Substitutions in a minibinder against a PadR family regulator

The chemical problem at this site is to cover a greasy, tryptophan-rich surface without leaving the polar groups of its loops unpaired. The target, a PadR family transcriptional regulator from the TACK group, presents helical L17, W20, M39 and W40 alongside a loop carrying W41, L43, W44 and S47. The binder is a 65-residue protein with three helices. All structures and effects on binding are computed estimates, and none has been tested by experiment.

Target sequence: MIPMPRSYHGHGALRGLVLWVLSQSPANGAEIISTIEKMWWGLWRPSPGAVYPLLSSMAEEGVISRGPDGRYELTERGRRELEESYWVPQRKPMSVDVAIEELDGYVRYLEEVRGSGSLAGRGKRIAEIAERLRRLSEDA

Starting binder: SLSQFYIKFIRAAENREEFEEFMRDFLEDLAEEDGRNLTPEIIEELMRKVMENYDDFYEEYLRQQ

Modelled complex:
């Protein structure tokens, strides 16, 4: 028996990593991304466009909850999922809705790291992107 | 700890070779989910690092039995 087959039904691999990180300690999205990057020796970093929408759906499902400091924690349901689940590939073909979702994820990441001064010197680059996004919204 | 993540795969596998297959399958599934950043070259480097640490993970698994 192969308990973790490639095509076995369950939850996505990224979701499993998120559950595992949160089983170790509460974390916000940026901390989750950083922890996963360290788990993989700096060789791979999950994208905010993938992580943040996943966190939102996991919270809606009651698998994680967001505490008063903005960090997520596993619920009892989330702990059961971590212990009982197998992974399943979650392929999302690119679409307009997916692109907007990923953009929102990157913005949420920037909001979370702003308090550390990580945005210093980047205001003009951000303003240019914001103007391009504004123009897109006007053409819609 | 990090070893707890890998121990789930060790517990599921019969031996080192099957663990390697499970871990490679997991990384390939990650690439399908967020694949623009997880290239085949990076997967192979990750697998080398994982397998370099296999004995340490397995020893930790045994201590927990």
């Amino acid at each position: 028996m192969i308990p973790m087959p490639r095509s076995y039904h369950g939850h996505g691999a990224l979701r499993g990593l998120v559950l595992w990180v949160l089983s170790q300690s509460p974390a916000n999205g940026a901390e989750i991304i950083s922890t996963i990057e360290k788990m993989w020796w700096g060789l791979w970093r999950p994208s905010p466009g993938a992580v943040y929408p996943l966190l939102s759906s996991m919270a809606e499902e009651g698998v994680i909850s967001r505490g008063p400091d903005g960090r997520y924690e596993l619920t009892e349901r989330g702990r059961r999922e971590l212990e009982e689940s197998y992974w399943v590939p979650q392929r999302k073909p690119m679409s307009v809705d997916v692109a907007i979702e990923e953009l929102d994820g990157y913005v949420r990441y920037l909001e979370e790291v702003r308090g550390s001064g990580s945005l210093a010197g980047r205001g003009k680059r951000i303003a240019e992107i914001a103007e391009r996004l504004r123009r897109l919204s006007e053409d819609a | 700890s990090l070893s707890q993540f890998y121990i789930k795969f060790i517990r599921a596998a019969e031996n080192r070779e099957e663990f390697e297959e499970f871990m490679r399958d997991f990384l390939e599934d990650l690439a399908e989910e967020d694949g623009r950043n997880l290239t085949p070259e990076i997967i192979e480097e990750l697998m080398r690092k994982v397998m370099e640490n296999y004995d340490d993970f397995y020893e930790e698994y045994l201590r927990q039995q």

Each design is made from, and compared with, the best binder so far, called the parent sequence. Target residues are identified as such; all others belong to the binder.

1. F5T and L46W alter two helices. F5, in the first, lies against target L17, W20, M39 and W40; L46, in the third, meets target W40, W41 and L43. Calculations indicate that the pair strongly disfavors complex formation, and it is discarded. W46 keeps the same partners, but T5 only grazes target W20. Threonine probably cannot fill the ring's place, although tryptophan's bulk may also contribute.

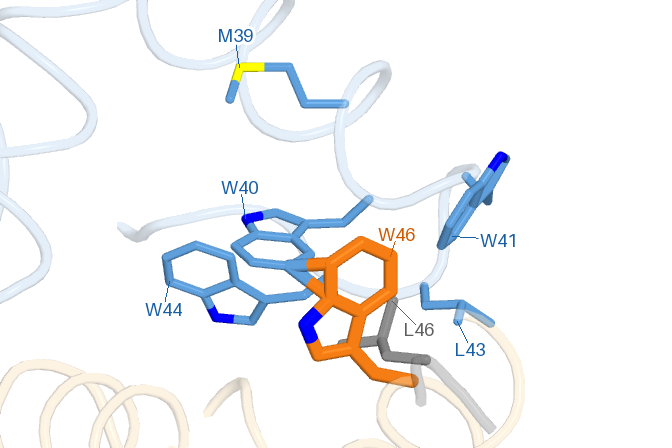
L46W beside target W40, W41 and L43, with the old side chain gray, the new one orange and target residues blue. Each close-up shows one of several predicted models, with close polar atoms joined by dashes; the description keeps to bonds found in a majority of the models.

2. E32K and E33A replace adjacent glutamates in the second helix. E32 brushes target P89, Q90 and R91, while E33 contacts target G12, A13 and Q90 and hydrogen-bonds to the backbone of target A13 and L14. The modeled complex seems more tightly bound, and both substitutions enter the parent sequence. K32 remains peripheral and A33 rests on target L14. D29 now bonds to the target A13 backbone, and D34 to target W44. Removing a crowded carboxylate may let these neighbors settle, though neither substitution is isolated.

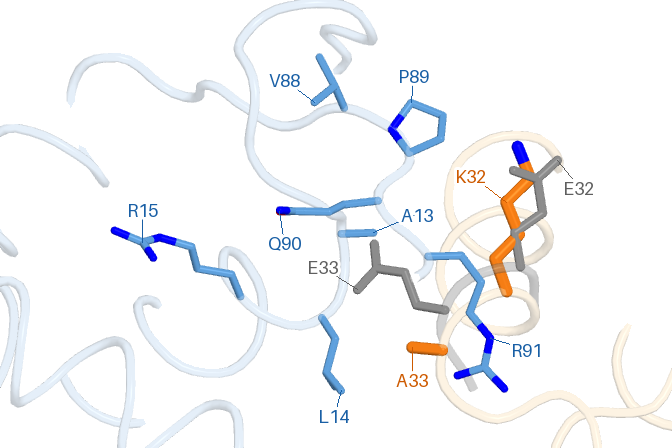
E33A and E32K near target A13, L14, P89, Q90 and R91.

3. D34P and N53S come next. D34, in the loop after the second helix, hydrogen-bonds to target W44 and to both side chain and backbone of target S47; N53, in the third helix, skims target W41. The predicted interface is likely far poorer, so the parent sequence stands. P34 touches only target E102, and S53 has no lasting partner. Proline's inability to reproduce the aspartate's bonds is a plausible cause.

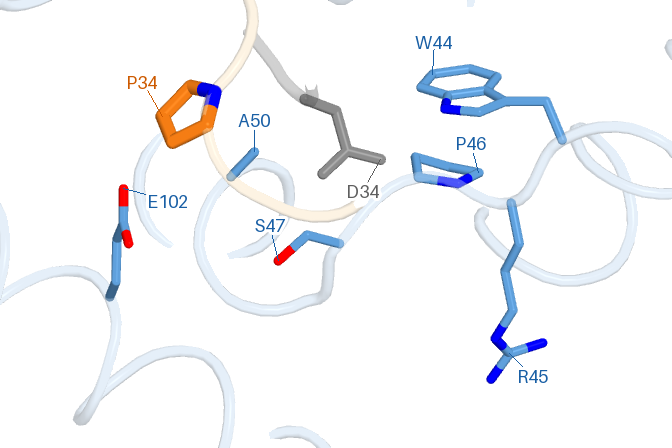
D34P with target W44, P46, S47 and E102.

4. D34N alone exchanges the carboxylate bonded to target W44 and S47 for an amide. Predicted binding is reduced, and the aspartate stays. N34 lies against target A50 and makes none of the former bonds. Because size hardly changes, the site appears to favor a charged group with two accepting oxygens.

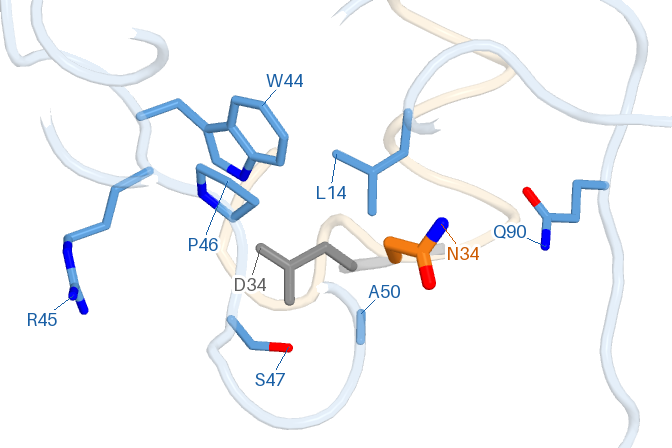
D34N among target W44, S47 and A50.

5. A33G and D34N together remove the methyl group on target L14 and the carboxylate at target W44 and S47. In the model this looks like a step backward, and it is dropped. G33 makes no consistent contact, while N34 meets target L14 and A50. Since D34N alone is also unfavorable, glycine's share is unclear, but it provides no rescue.

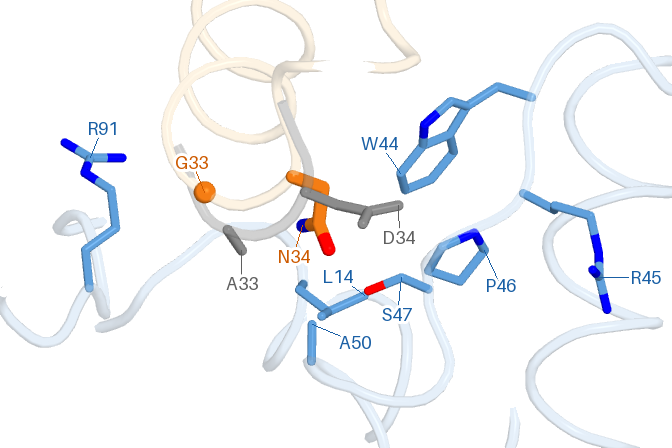
D34N and A33G near target L14, W44, S47 and A50.

6. K32Q and E45F change a lysine that grazes target P89 and R91 and a third-helix glutamate lying along target L43. Relative to the parent sequence, the predicted interaction is weaker, and neither is kept. Q32 rests against target R91, but F45 scarcely reaches target L43, which K49 also leaves. Poorer coverage of that leucine may be responsible, despite the more hydrophobic side chain.

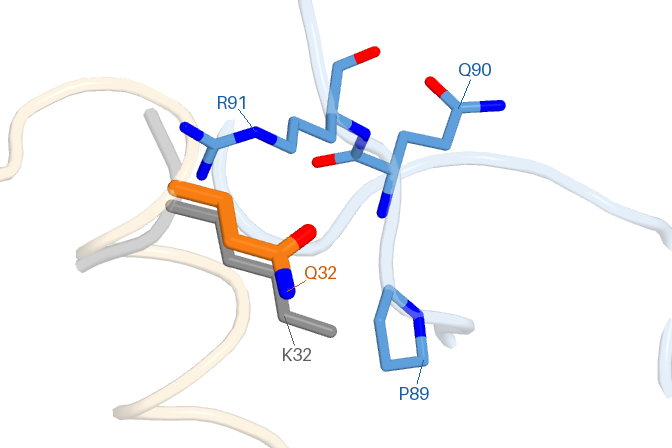
K32Q beside target P89, Q90 and R91.

7. F57W enlarges a third-helix residue that has no persistent contact with the target. Calculations indicate that it favors complex formation, and it joins the parent sequence. W57 reaches target W41, and L2 gains contact with target W20. The longer indole probably spans a gap that phenylalanine cannot, burying more of the target tryptophan.

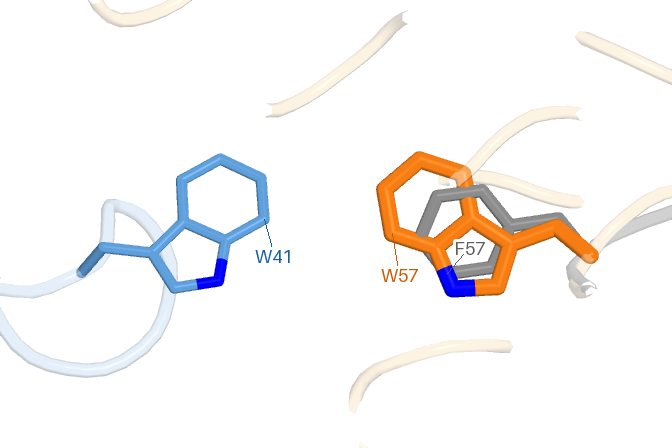
F57W next to target W41.

8. Q4V and L46F replace a first-helix glutamine at the edge of target W20 and the leucine nestled among target W40, W41 and L43. The modeled complex seems much more loosely bound, and the pair is rejected. V4 remains marginal, F46 loses target L43, and F5 separates from target W40. Together with design 1, this suggests that aromatic rings fit poorly at position 46, although both designs carry a second substitution.

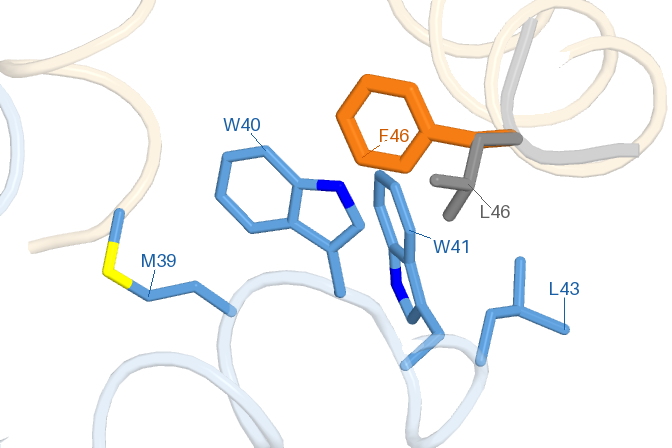
L46F among target W40, W41 and L43.

9. Y6W and K32Y introduce new rings. Y6, in the first helix, lies on target W40 and hydrogen-bonds to the target M39 backbone; K32 by now rests on target P89 and Q90. The predicted interface is likely about equal to that of the parent sequence, which is retained. W6 spreads over target M39, W40 and W41 without the bond, while Y32 loses contact. Either both positions are tolerant or their effects cancel.

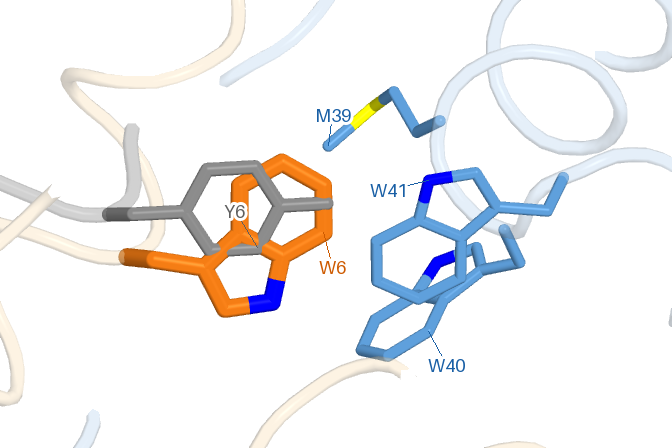
Y6W beside target M39, W40 and W41.

10. N53D puts a charge on a residue that only brushes target W41. Binding is predicted to fall, so asparagine remains. D53 is equally marginal, while L2 leaves target W20 and Y6 leaves target M39 and W40. The local contacts do not explain this; a carboxylate may be poorly accommodated beside the nonpolar ring.

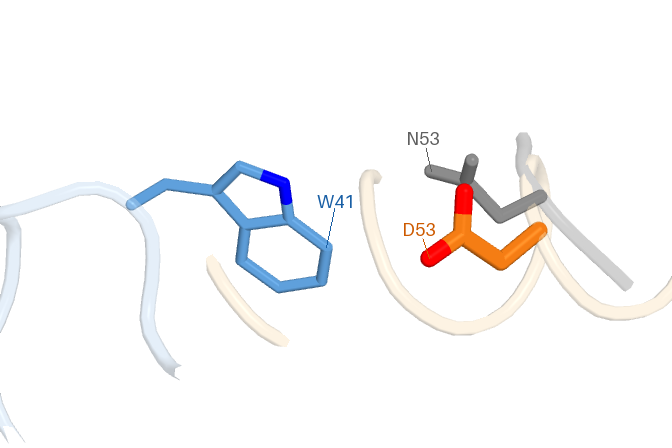
N53D near target W41.

11. N37V and N53F make two asparagines hydrophobic. N37, in the loop before the third helix, skirts target W44 through S47, and N53 borders target W41. By prediction this is a large step backward, and it is set aside. V37 settles on target W44, but F53 finds no stable partner and W57 loses target W41. The new ring may displace that tryptophan, one helical turn away.

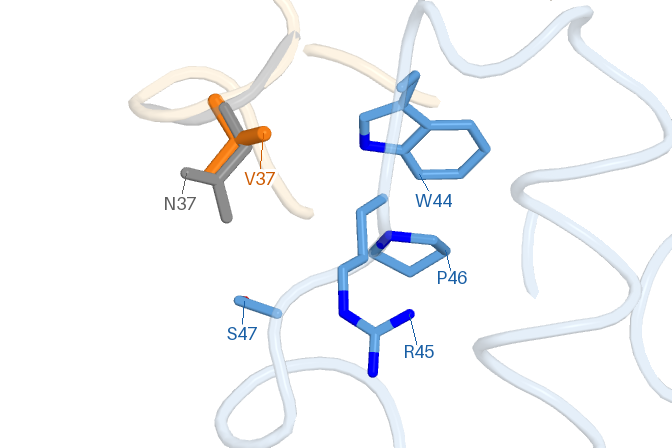
N37V alongside target W44, R45, P46 and S47.

12. F22N replaces a second-helix ring that has no regular target contact in the parent sequence. The predicted interaction is neither appreciably stronger nor weaker, and phenylalanine is kept. N22 hydrogen-bonds to target R6. Such a bond, presumably exposed, may gain little over bonds to water.

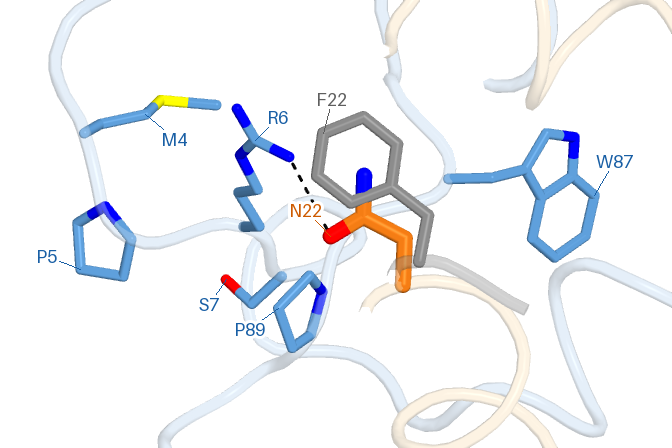
F22N near target R6, W87 and P89.

13. F26W and D29F add bulk to the second helix. F26 contacts target M4, A13 and W87; D29 bonds to the backbone of target A13 and Q90 and touches target P89. Calculations indicate that the pair strongly disfavors complex formation, and the parent sequence is unchanged. W26 extends to target L17 and W40, while M23 loses the latter, and F29 retains only target P89. Lost backbone bonds, crowding by the indole, or both could account for this.

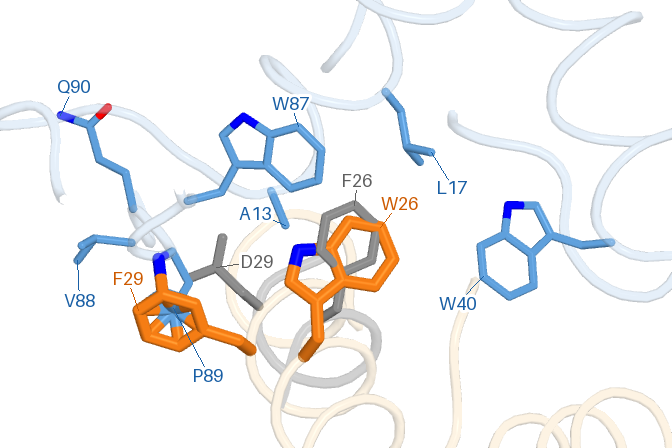
F26W and D29F among target A13, L17, W40, W87, P89 and Q90.

14. Y6V and N37V remove the tyrosine engaging target M39 and W40 and the asparagine bordering target W44 through S47. The modeled complex seems about as tightly bound, and neither is adopted. V6 loses contact, L2 shifts toward target W40 and W41, and V37 again meets target W44. The tyrosine thus appears dispensable, and N53F becomes the likelier liability in design 11.

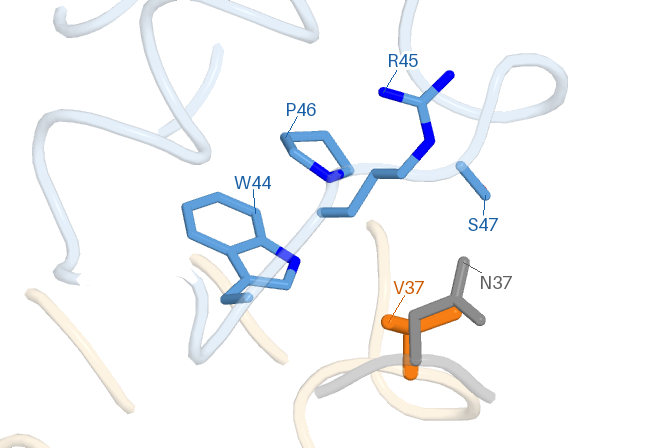
N37V with target W44, R45, P46 and S47.

15. A33E and N53D place carboxylates where alanine touches target L14 and asparagine grazes target W41. The predicted interface is likely far poorer, and both are discarded. E33 recovers its bonds to the backbone of target A13 and L14, while D53 stays peripheral. The loss exceeds that from N53D alone, suggesting that confining a glutamate here costs more than its hydrogen bonds repay.

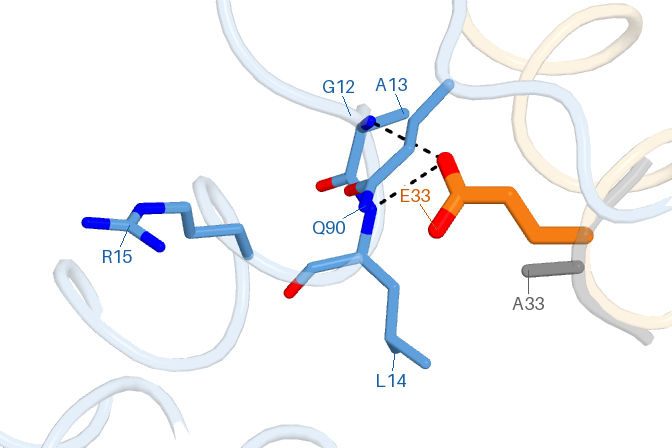
A33E against target G12, A13 and L14.

16. F5R and I42V alter the ring seated among target L17, W20, M39 and W40 and a third-helix isoleucine on target L43. Predicted binding is sharply reduced, so the parent sequence stands. V42 still meets target L43, whereas R5 keeps only target W20 and M39. As in design 1, a polar replacement leaves this hydrophobic patch partly uncovered, the probable main cost.

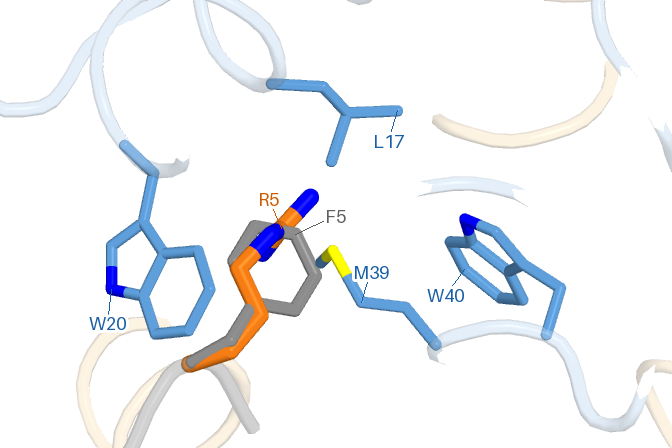
F5R among target L17, W20, M39 and W40.

17. L2Y and Y6F change the amino-terminal region. L2, ahead of the first helix, contacts target W20, K38 and M39, while Y6 covers target W40 and bonds to the target M39 backbone. In the model this looks like an improvement, and both are carried forward. Y2 keeps the leucine's partners and adds target T35; F6 stays on target W40 without the bond. Given the tolerance at position 6, the broader ring at position 2 is the likelier, though unproven, source.

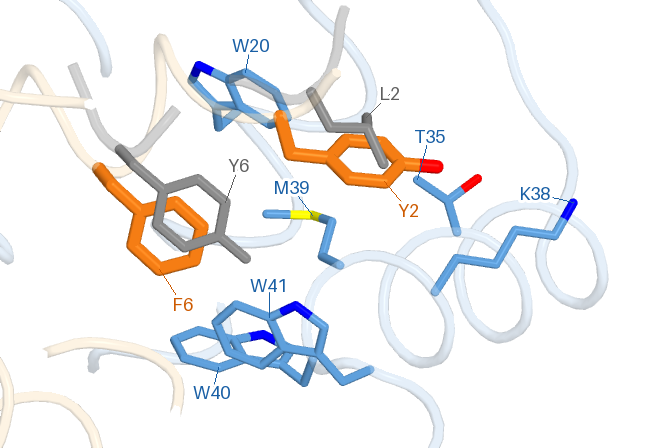
L2Y and Y6F beside target W20, T35, K38, M39 and W40.

Design 17 is the best overall, carrying L2Y, Y6F, E32K, E33A and F57W. It is predicted to bind far better than the starting sequence, with a confidently modeled interface.

Final binder: SYSQFFIKFIRAAENREEFEEFMRDFLEDLAKADGRNLTPEIIEELMRKVMENYDDWYEEYLRQQ

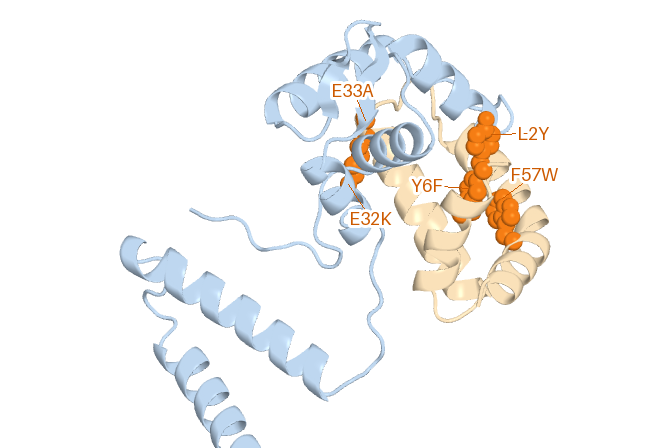
The final complex, with the target pale blue, the binder pale orange and side chains that differ from the start shown as orange spheres.

For this target, the predictions favor a fitted hydrophobic surface bordered by well-placed aspartates. F5 covers target L17, W20, M39 and W40, with aromatic residues at positions 2 and 6 beside it. F26 and L30 cover target A13 and its surroundings. Leucine at position 46 fits among target W40, W41 and L43, and tryptophan at position 57 extends coverage of target W41. D34 pairs with target W44 and S47, D29 with the target A13 backbone, and a small alanine suits position 33 against target L14. Positions 6, 22 and 37 appear comparatively permissive.

The predictions argue against losing the carboxylate at position 34, placing aspartate at 53 or restoring glutamate at 33. Less certainly, because they come from paired substitutions, they also disfavor polar residues at position 5, rings at 46 or 53, and added bulk at 26 and 29 together. Larger rings appear useful where they reach uncovered target surface, and risky where the existing side chain already fits.